The target is an HTH hxlR-type domain-containing protein.

Target sequence: MAAAPKNPRPCSIADTLALVGEKYSLLVLREVCLGNGRFDQLVRNTGAPRDILATRLRRLVDAGILDRRPYSERPQRFEYRPTRAGLELEPVLMTLMAWGDRHLHPDGDRPMVIEHVCGHELVPQVTCPACGDAVRHEDLTAHPRVPGWTVTGPTAA

Starting binder sequence: FDFTGNFDEIYEKFKQAADDAFENYGGDPDVIIELMEKAKEAMAKLSEDEREELKKMLREYGFSV

Predicted complex (target, then binder):
């Protein structure tokens, strides 16, 4: 019996990473969300080689995460802005930053602090909207919805 | 883009195209992607020494070659 190639777990996280998981992609989104949407700003602030950055920008536009807009006509020049779908990823960036601050900068100078409109430093928290509780590992139960998959892996043939 | 000629001509044409892409087009991704596709085509036809010299120039412009 020849074994068929095994497919990995069907996963919306994996689908998202297919769009934003390459090096520089989320850093591009970070800069665009800060209002730095011109190509030279993106090169300087992300450190991406220009050819890699160009490929990332094309992918993000094709995925509907960024929008490319002209800002000059002679020659025609473009800037990038987040779409609504792109802005929905900004809280993910804030959570990544908070994790990095806690685990990679425990004593010190954090590279960036975000002020919320309430006047306080933003401390992002993921909550359950049904009860208001913070999401914690011990409170979660996973229910696979794709036939052939359990929490531990694929079912035996 | 027309990158024909001997190596010196190809080198200067790529240098001029890179200058134009950043100065005149604000780093348009479509222009940059096409430029790199043409650079790969040209490098396939060059000697190893010529390829490395072209790569060195492109790295000075911030490309990942």
């Amino acid at each position: 019996m020849a074994a068929a190639p095994k497919n990995p777990r069907p996963c919306s996280i994996a689908d998202t990473l297919a769009l934003v998981g390459e090096k520089y992609s989320l850093l591009v989104l970070r800069e665009v969300c800060l209002g730095n949407g011109r190509f030279d700003q993106l090169v300087r602030n992300t450190g991406a080689p220009r050819d890699i950055l160009a490929t990332r920008l094309r992918r993000l536009v094709d995925a509907g995460i960024l929008d490319r807009r002209p800002y000059s006509e002679r020659p025609q020049r473009f800037e990038y802005r987040p779409t609504r779908a792109g802005l929905e990823l900004e809280p993910v960036l804030m959570t990544l930053m908070a994790w990095g601050d806690r685990h990679l900068h425990p004593d010190g100078d954090r590279p960036m602090v975000i002020e919320h409109v309430c006047g306080h430093e933003l401390v992002p928290q993921v909550t359950c909207p049904a009860c208001g509780d913070a999401v914690r590992h011990e409170d979660l139960t996973a229910h696979p919805r794709v036939p052939g998959w359990t929490v531990t892996g694929p079912t035996a043939a | 883009f027309d990158f024909t000629g001997n190596f010196d001509e190809i080198y200067e044409k790529f240098k001029q195209a890179a200058d134009d892409a950043f100065e005149n087009y604000g780093g348009d991704p479509d222009v940059i992607i096409e430029l790199m596709e043409k650079a790969k085509e040209a490098m396939a036809k060059l000697s190893e020494d010529e390829r490395e010299e072209l790569k060195k120039m492109l790295r000075e412009y911030g490309f990942s070659v």

Every structure and every effect on binding described here is a computer prediction, not a measurement.

## Round 1: P29V

The starting binder is the first template, the design on which edits are made and against which they are judged. Its Pro29, in helix 2, rests against target Ala54, Leu57 and Tyr80. What does P29V do?

Result: Predicted binding is improved, and this variant becomes the template. Val29 trades target Tyr80 for Phe39, while binder Asp28 loses contact with target Phe78. The branched side chain may fit this hydrophobic patch better.

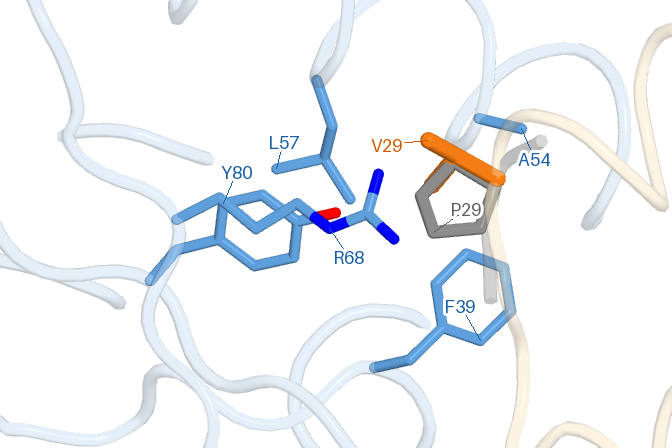
P29V with target Phe39, Ala54, Leu57, Arg68 and Tyr80, showing the old side chain in gray, the new one in orange and target residues in blue. Here and below, any dashes link polar atoms that lie close in one sampled model; the text counts only contacts that most of the models share.

## Round 2: D30R

Binder Asp30, in helix 2, forms salt bridges with target Arg58 and Arg68. How does D30R fare?

Result: The modelled interaction gets much weaker, so Asp30 stays. The variant has no reliable bound pose, probably because a positive charge now faces two arginines.

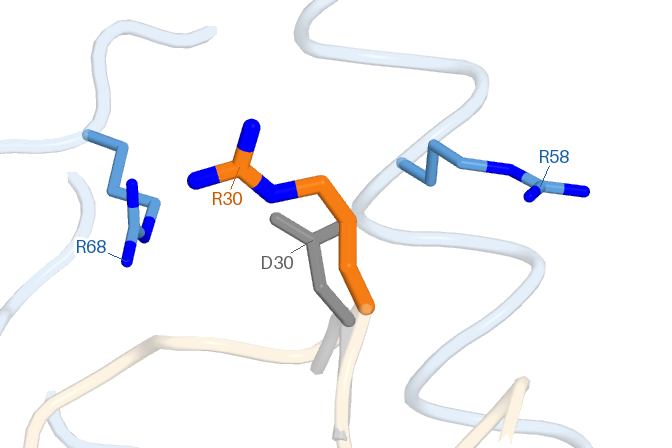
D30R with target Arg58 and Arg68.

## Round 3: G62A

Gly62, in the binder's C-terminal loop, makes a backbone-to-backbone hydrogen bond with target Arg50. What happens when G62A adds a methyl group?

Result: Predicted binding is reduced, and the template keeps glycine. The hydrogen bond survives, so the contacts do not explain the loss. The loop may need a shape that glycine adopts more easily.

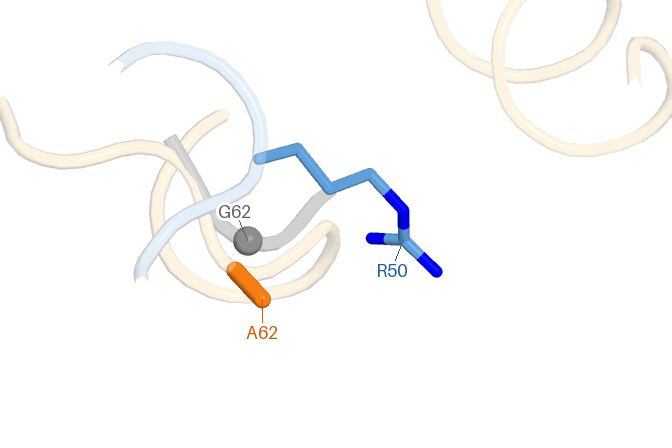
G62A beside target Arg50.

## Round 4: E23D

Binder Glu23, in helix 1, only grazes target Pro75 and Arg77. Does shortening it with E23D matter?

Result: Predicted binding is essentially unchanged, and the edit is not kept. Asp23 makes a backbone hydrogen bond to target Arg77, which apparently adds little.

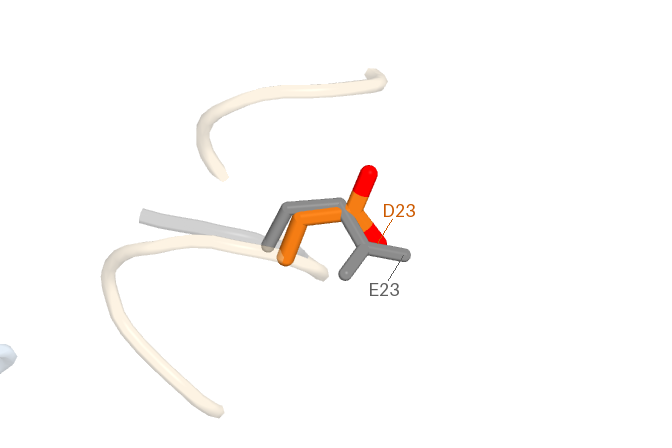
E23D, with no target residue near enough to draw.

## Round 5: F63R

In the binder's C-terminal loop, Phe63 lies against target Asp51. What comes of placing a positive charge there with F63R?

Result: The variant falls far behind in the prediction and is dropped. It cannot be placed confidently on the target. Although arginine could pair with target Asp51, losing the ring's packing and approaching target Arg50 may cost more.

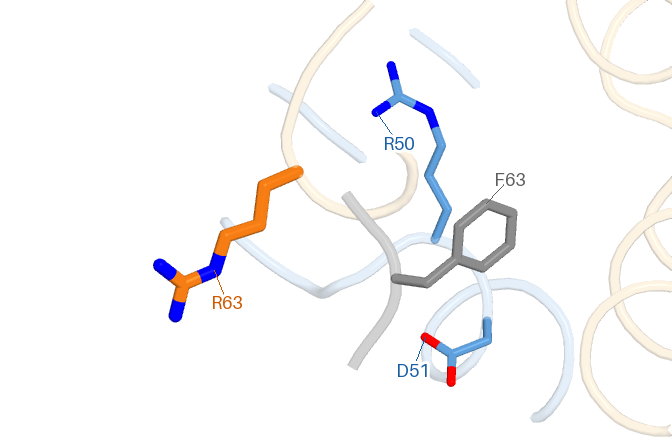
F63R laid onto the template's pose, with target Arg50 and Asp51.

## Round 6: M36L

Binder Met36, in helix 2, also touches target Asp51. How does the branched side chain of M36L compare?

Result: The edit is predicted to impair binding, so Met36 remains. Leu36 still touches target Asp51, and binder Asp28 regains contact with target Phe78. These contacts leave the decline unexplained.

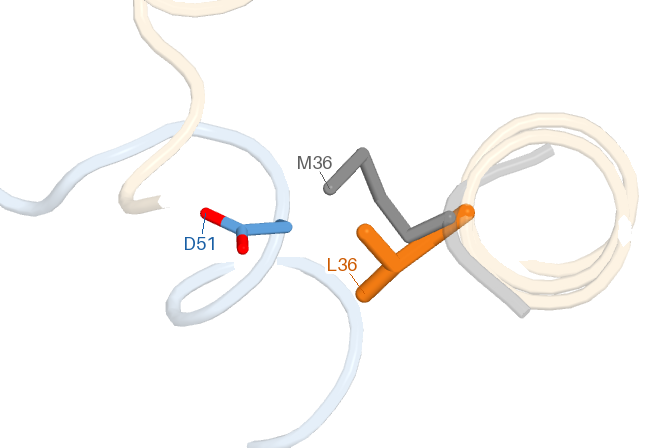
M36L beside target Asp51.

## Round 7: G26N

Gly26, in the loop after the binder's first helix, brushes target Phe39 and Arg77. What follows when G26N gives it a polar side chain?

Result: The modelled interaction gets weaker, and the template stands. Asn26 contacts target Phe78 and hydrogen-bonds with it backbone to backbone, and binder Gly27 gains a backbone hydrogen bond to target Tyr80. However, binder Asp30 loses its salt bridge to target Arg68, suggesting a costly rearrangement of the loop.

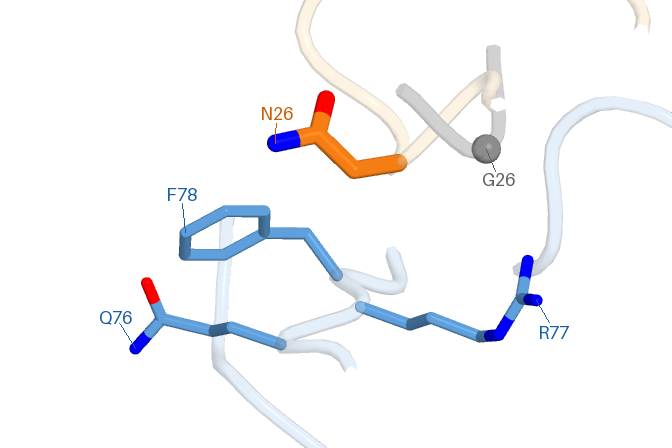
G26N with target Gln76, Arg77 and Phe78.

## Round 8: E34K

Binder Glu34, in helix 2, has no consistent contact with the target. What does the charge reversal E34K do?

Result: The prediction is about level, and Glu34 stays. Lys34 finds no steady partner either, which probably explains the tolerance. Elsewhere, binder Asp28 gains contact with target Phe78, and binder Met36 loses contact with target Asp51.

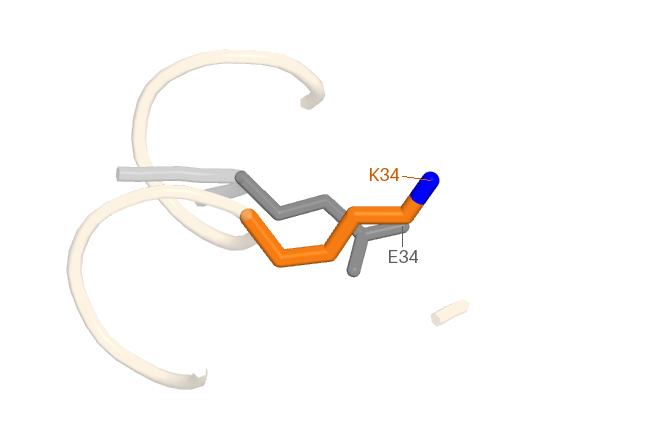
E34K, with no target residue within drawing range.

## Round 9: D28M

Binder Asp28, in the loop before helix 2, forms a salt bridge with target Arg68. How does the hydrophobic replacement D28M fare?

Result: Predicted binding is sharply reduced, and the edit is discarded. No dependable pose emerges. Methionine cannot pair with the arginine's charge, so the missing salt bridge is the likely cause.

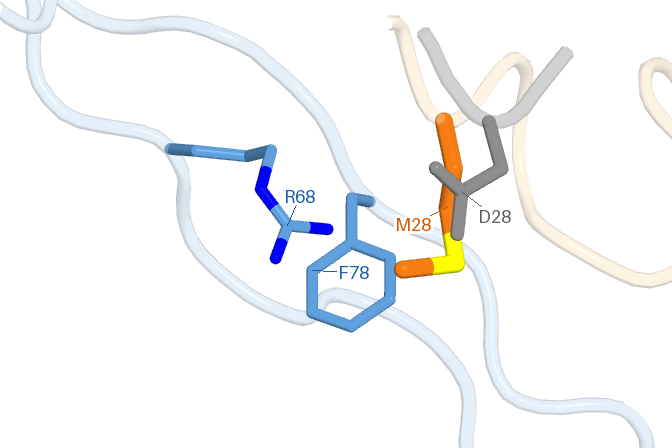
D28M with target Arg68 and Phe78.

## Round 10: S64K

Ser64, near the binder's C-terminus, touches target Pro49 and Ile52 and makes backbone and side-chain hydrogen bonds to target Asp51. What does S64K bring?

Result: It comes out behind in the prediction, so serine stays. Lys64 retains the Pro49 contact and the backbone bond, but loses the Ile52 contact and the side-chain bond, and forms no salt bridge. A short hydroxyl seems better placed for target Asp51 than a long, charged chain.

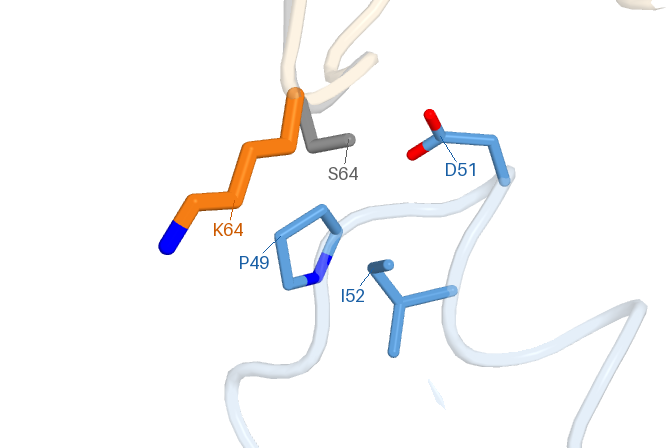
S64K with target Pro49, Asp51 and Ile52.

## Round 11: F22M

Binder Phe22, in helix 1, leans on target Arg50. What happens when F22M swaps the ring for a flexible chain?

Result: The modelled interaction is about as strong as before, and the template is retained. Met22 also rests on target Arg50, suggesting that this contact does not require an aromatic ring.

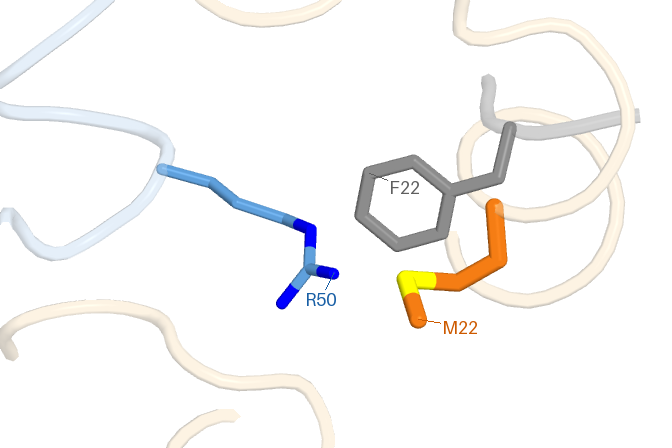
F22M beside target Arg50.

## Round 12: E23Q

Binder Glu23 sits at the fringe of target Pro75 and Arg77. Does removing its charge with E23Q make a difference?

Result: Predicted binding holds roughly steady, and the edit is set aside. Gln23 has no persistent target contact. Together with E23D, this suggests that the side chain here contributes little.

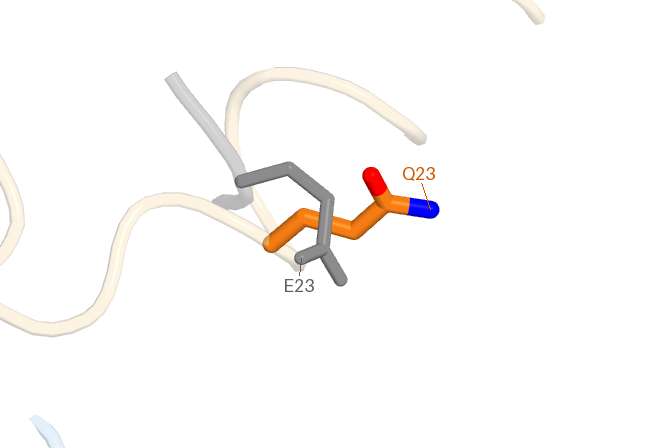
E23Q, with no target residue close enough to show.

## Round 13: I33V

Binder Ile33, in helix 2, sits against target Ala54 and Arg58. What is the effect of trimming one carbon with I33V?

Result: Predicted binding is reduced, so Ile33 stays. Val33 reaches target Arg58 but no longer Ala54, and that lost packing plausibly accounts for the difference.

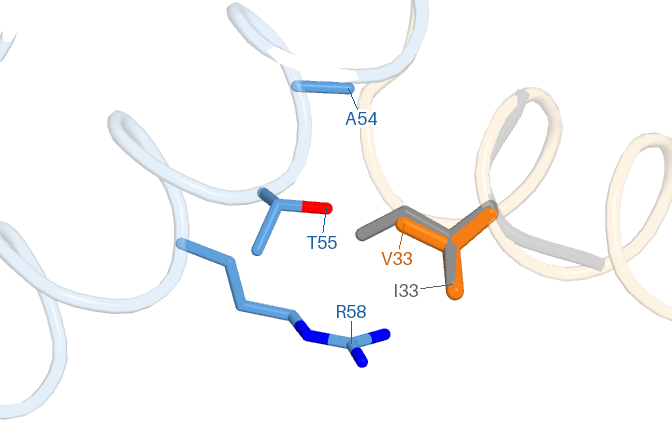
I33V with target Ala54, Thr55 and Arg58.

## Round 14: I32F

Next door in the binder, Ile32 nestles against target Phe39 and Ala54. How does the larger side chain of I32F do?

Result: The edit is predicted to impair binding severely and is dropped. No convincing bound arrangement is found, perhaps because the rigid ring is too bulky for the space that isoleucine fills.

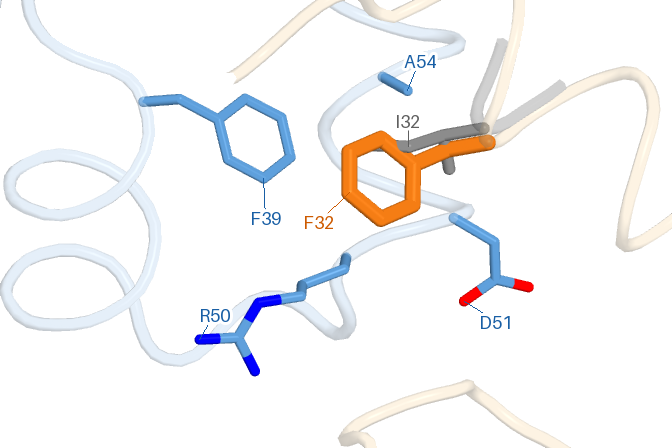
I32F with target Phe39, Arg50, Asp51 and Ala54.

## Round 15: F22L

The template still has Phe22 against target Arg50. What does F22L change?

Result: Leucine comes out ahead in the prediction and joins Val29 in the template. Leu22 touches the same target residue, so the contacts alone give no reason. It may fit more neatly than phenylalanine while being less flexible than methionine.

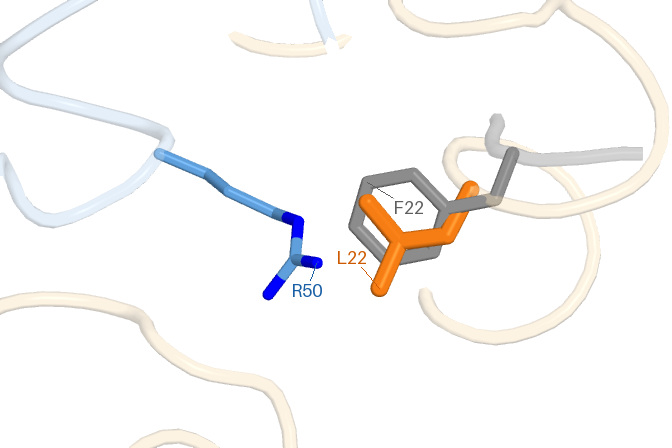
F22L beside target Arg50.

## Round 16: N24K

Binder Asn24, in helix 1, makes only glancing contact with target Pro75 and Arg77. How does the added positive charge of N24K play out?

Result: The modelled interaction gets stronger, and Lys24 enters the template. Its contacts remain just as marginal and do not account for the gain. One possibility is that lysine, which favors helices more than asparagine does, steadies helix 1.

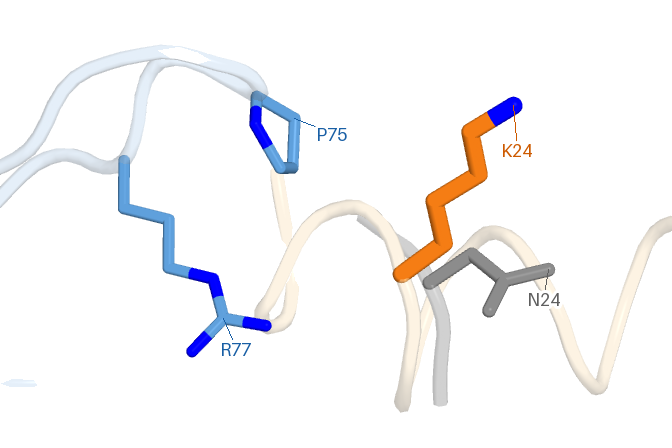
N24K with target Pro75 and Arg77.

## Round 17: L22W

Binder Leu22 now supplies helix 1's contact with target Arg50. What happens when L22W offers a broader surface?

Result: Predicted binding is greatly reduced, and leucine stays. Trp22 touches target Phe39 as well as Arg50, but binder Glu23 loses the backbone hydrogen bond to target Arg77 that it has in this template, and binder Ile33 loses contact with target Thr55. The large ring may push the binder out of position.

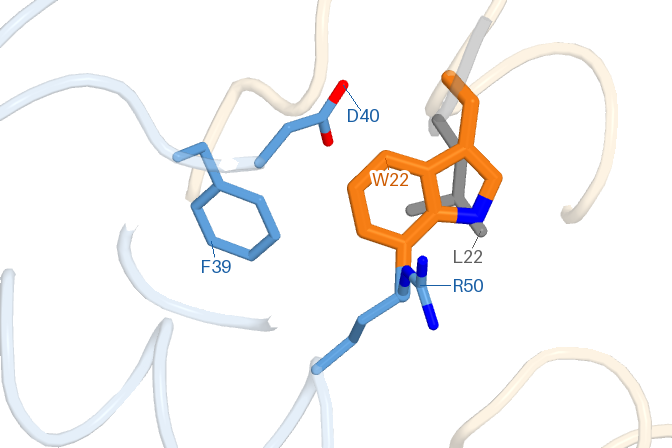
L22W with target Phe39, Asp40 and Arg50.

## Round 18: G26Y

The binder's loop residue Gly26 scarcely reaches target Phe39 and Arg77. What does an aromatic side chain do there, in G26Y?

Result: The variant comes out behind in the prediction and is not kept. Tyr26 lies against target Pro75 and Arg77 and hydrogen-bonds to the latter, while binder Glu23 loses its backbone bond to that arginine. As with asparagine, new contacts come at the expense of an existing one, suggesting that glycine suits the loop's shape.

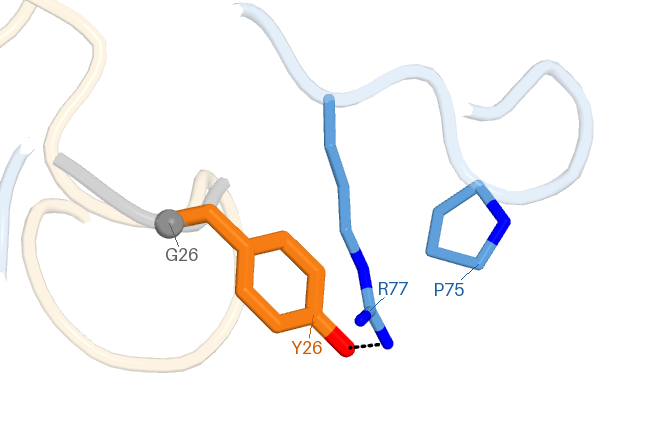
G26Y with target Pro75 and Arg77.

## Round 19: D30W

Binder Asp30 pairs with target Arg58 and Arg68 from helix 2. How does the large, neutral side chain of D30W fare?

Result: The modelled interaction gets weaker, and Asp30 remains. Trp30 rests against target Arg58, but both salt bridges are gone. Packing on an arginine may partly compensate, which would fit the heavier penalty for D30R.

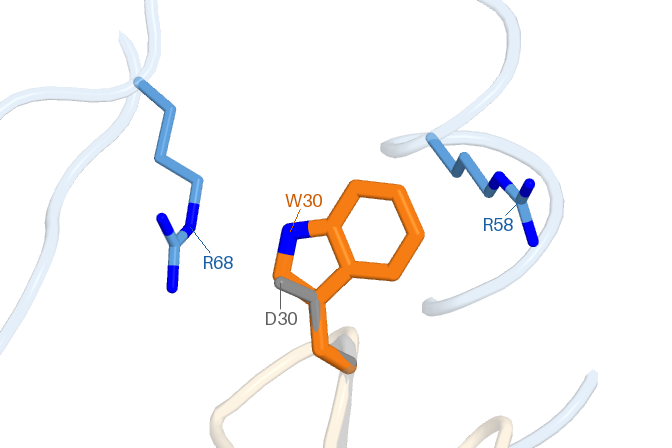
D30W with target Arg58 and Arg68.

## The final design

The best design carries F22L+N24K+P29V, and its predicted binding is greatly improved over the start, with a confidently modelled interface.

Final binder sequence: FDFTGNFDEIYEKFKQAADDALEKYGGDVDVIIELMEKAKEAMAKLSEDEREELKKMLREYGFSV

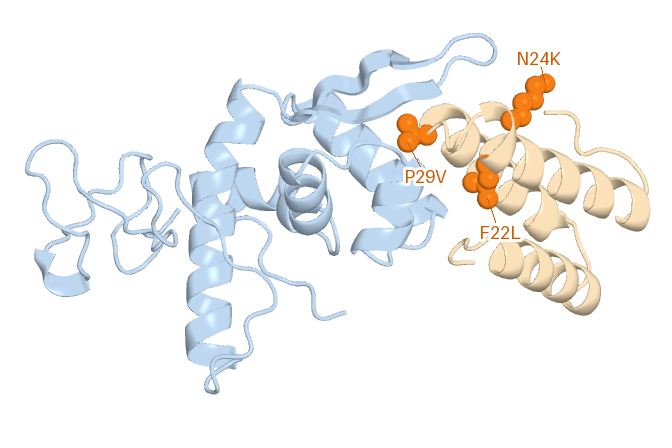
The final complex, with the target in pale blue, the binder in pale orange and the side chains that differ from the start as orange spheres.

## What the predictions favor

The predictions favor branched aliphatic side chains on binder helix 2. Val29, Ile32 and Ile33 surround target Ala54 and between them reach target Phe39, Asp51, Thr55, Leu57 and Arg58. Size appears to matter, since both phenylalanine at 32 and valine at 33 reduce predicted binding. Beside this patch, acidic residues are favored: binder Asp28 pairs with target Arg68, and binder Asp30 with target Arg58 and Arg68.

Around target Arg50 and Asp51, the preferred binder residues are a medium-sized leucine at 22, glycine at 62, phenylalanine at 63 and a small hydrogen-bonding serine at 64. Binder Tyr61 and Gly62 hold target Arg50 through backbone hydrogen bonds. At the binder's periphery, lysine is favored over asparagine at 24, while positions 23 and 34 tolerate the edits tried.

The predictions argue most strongly against arginine at binder positions 30 or 63, loss of the acid at 28, and oversized rings at 22 or 32. They also favor leaving binder Met36 and Gly26 in place, even though larger residues at 26 make new contacts.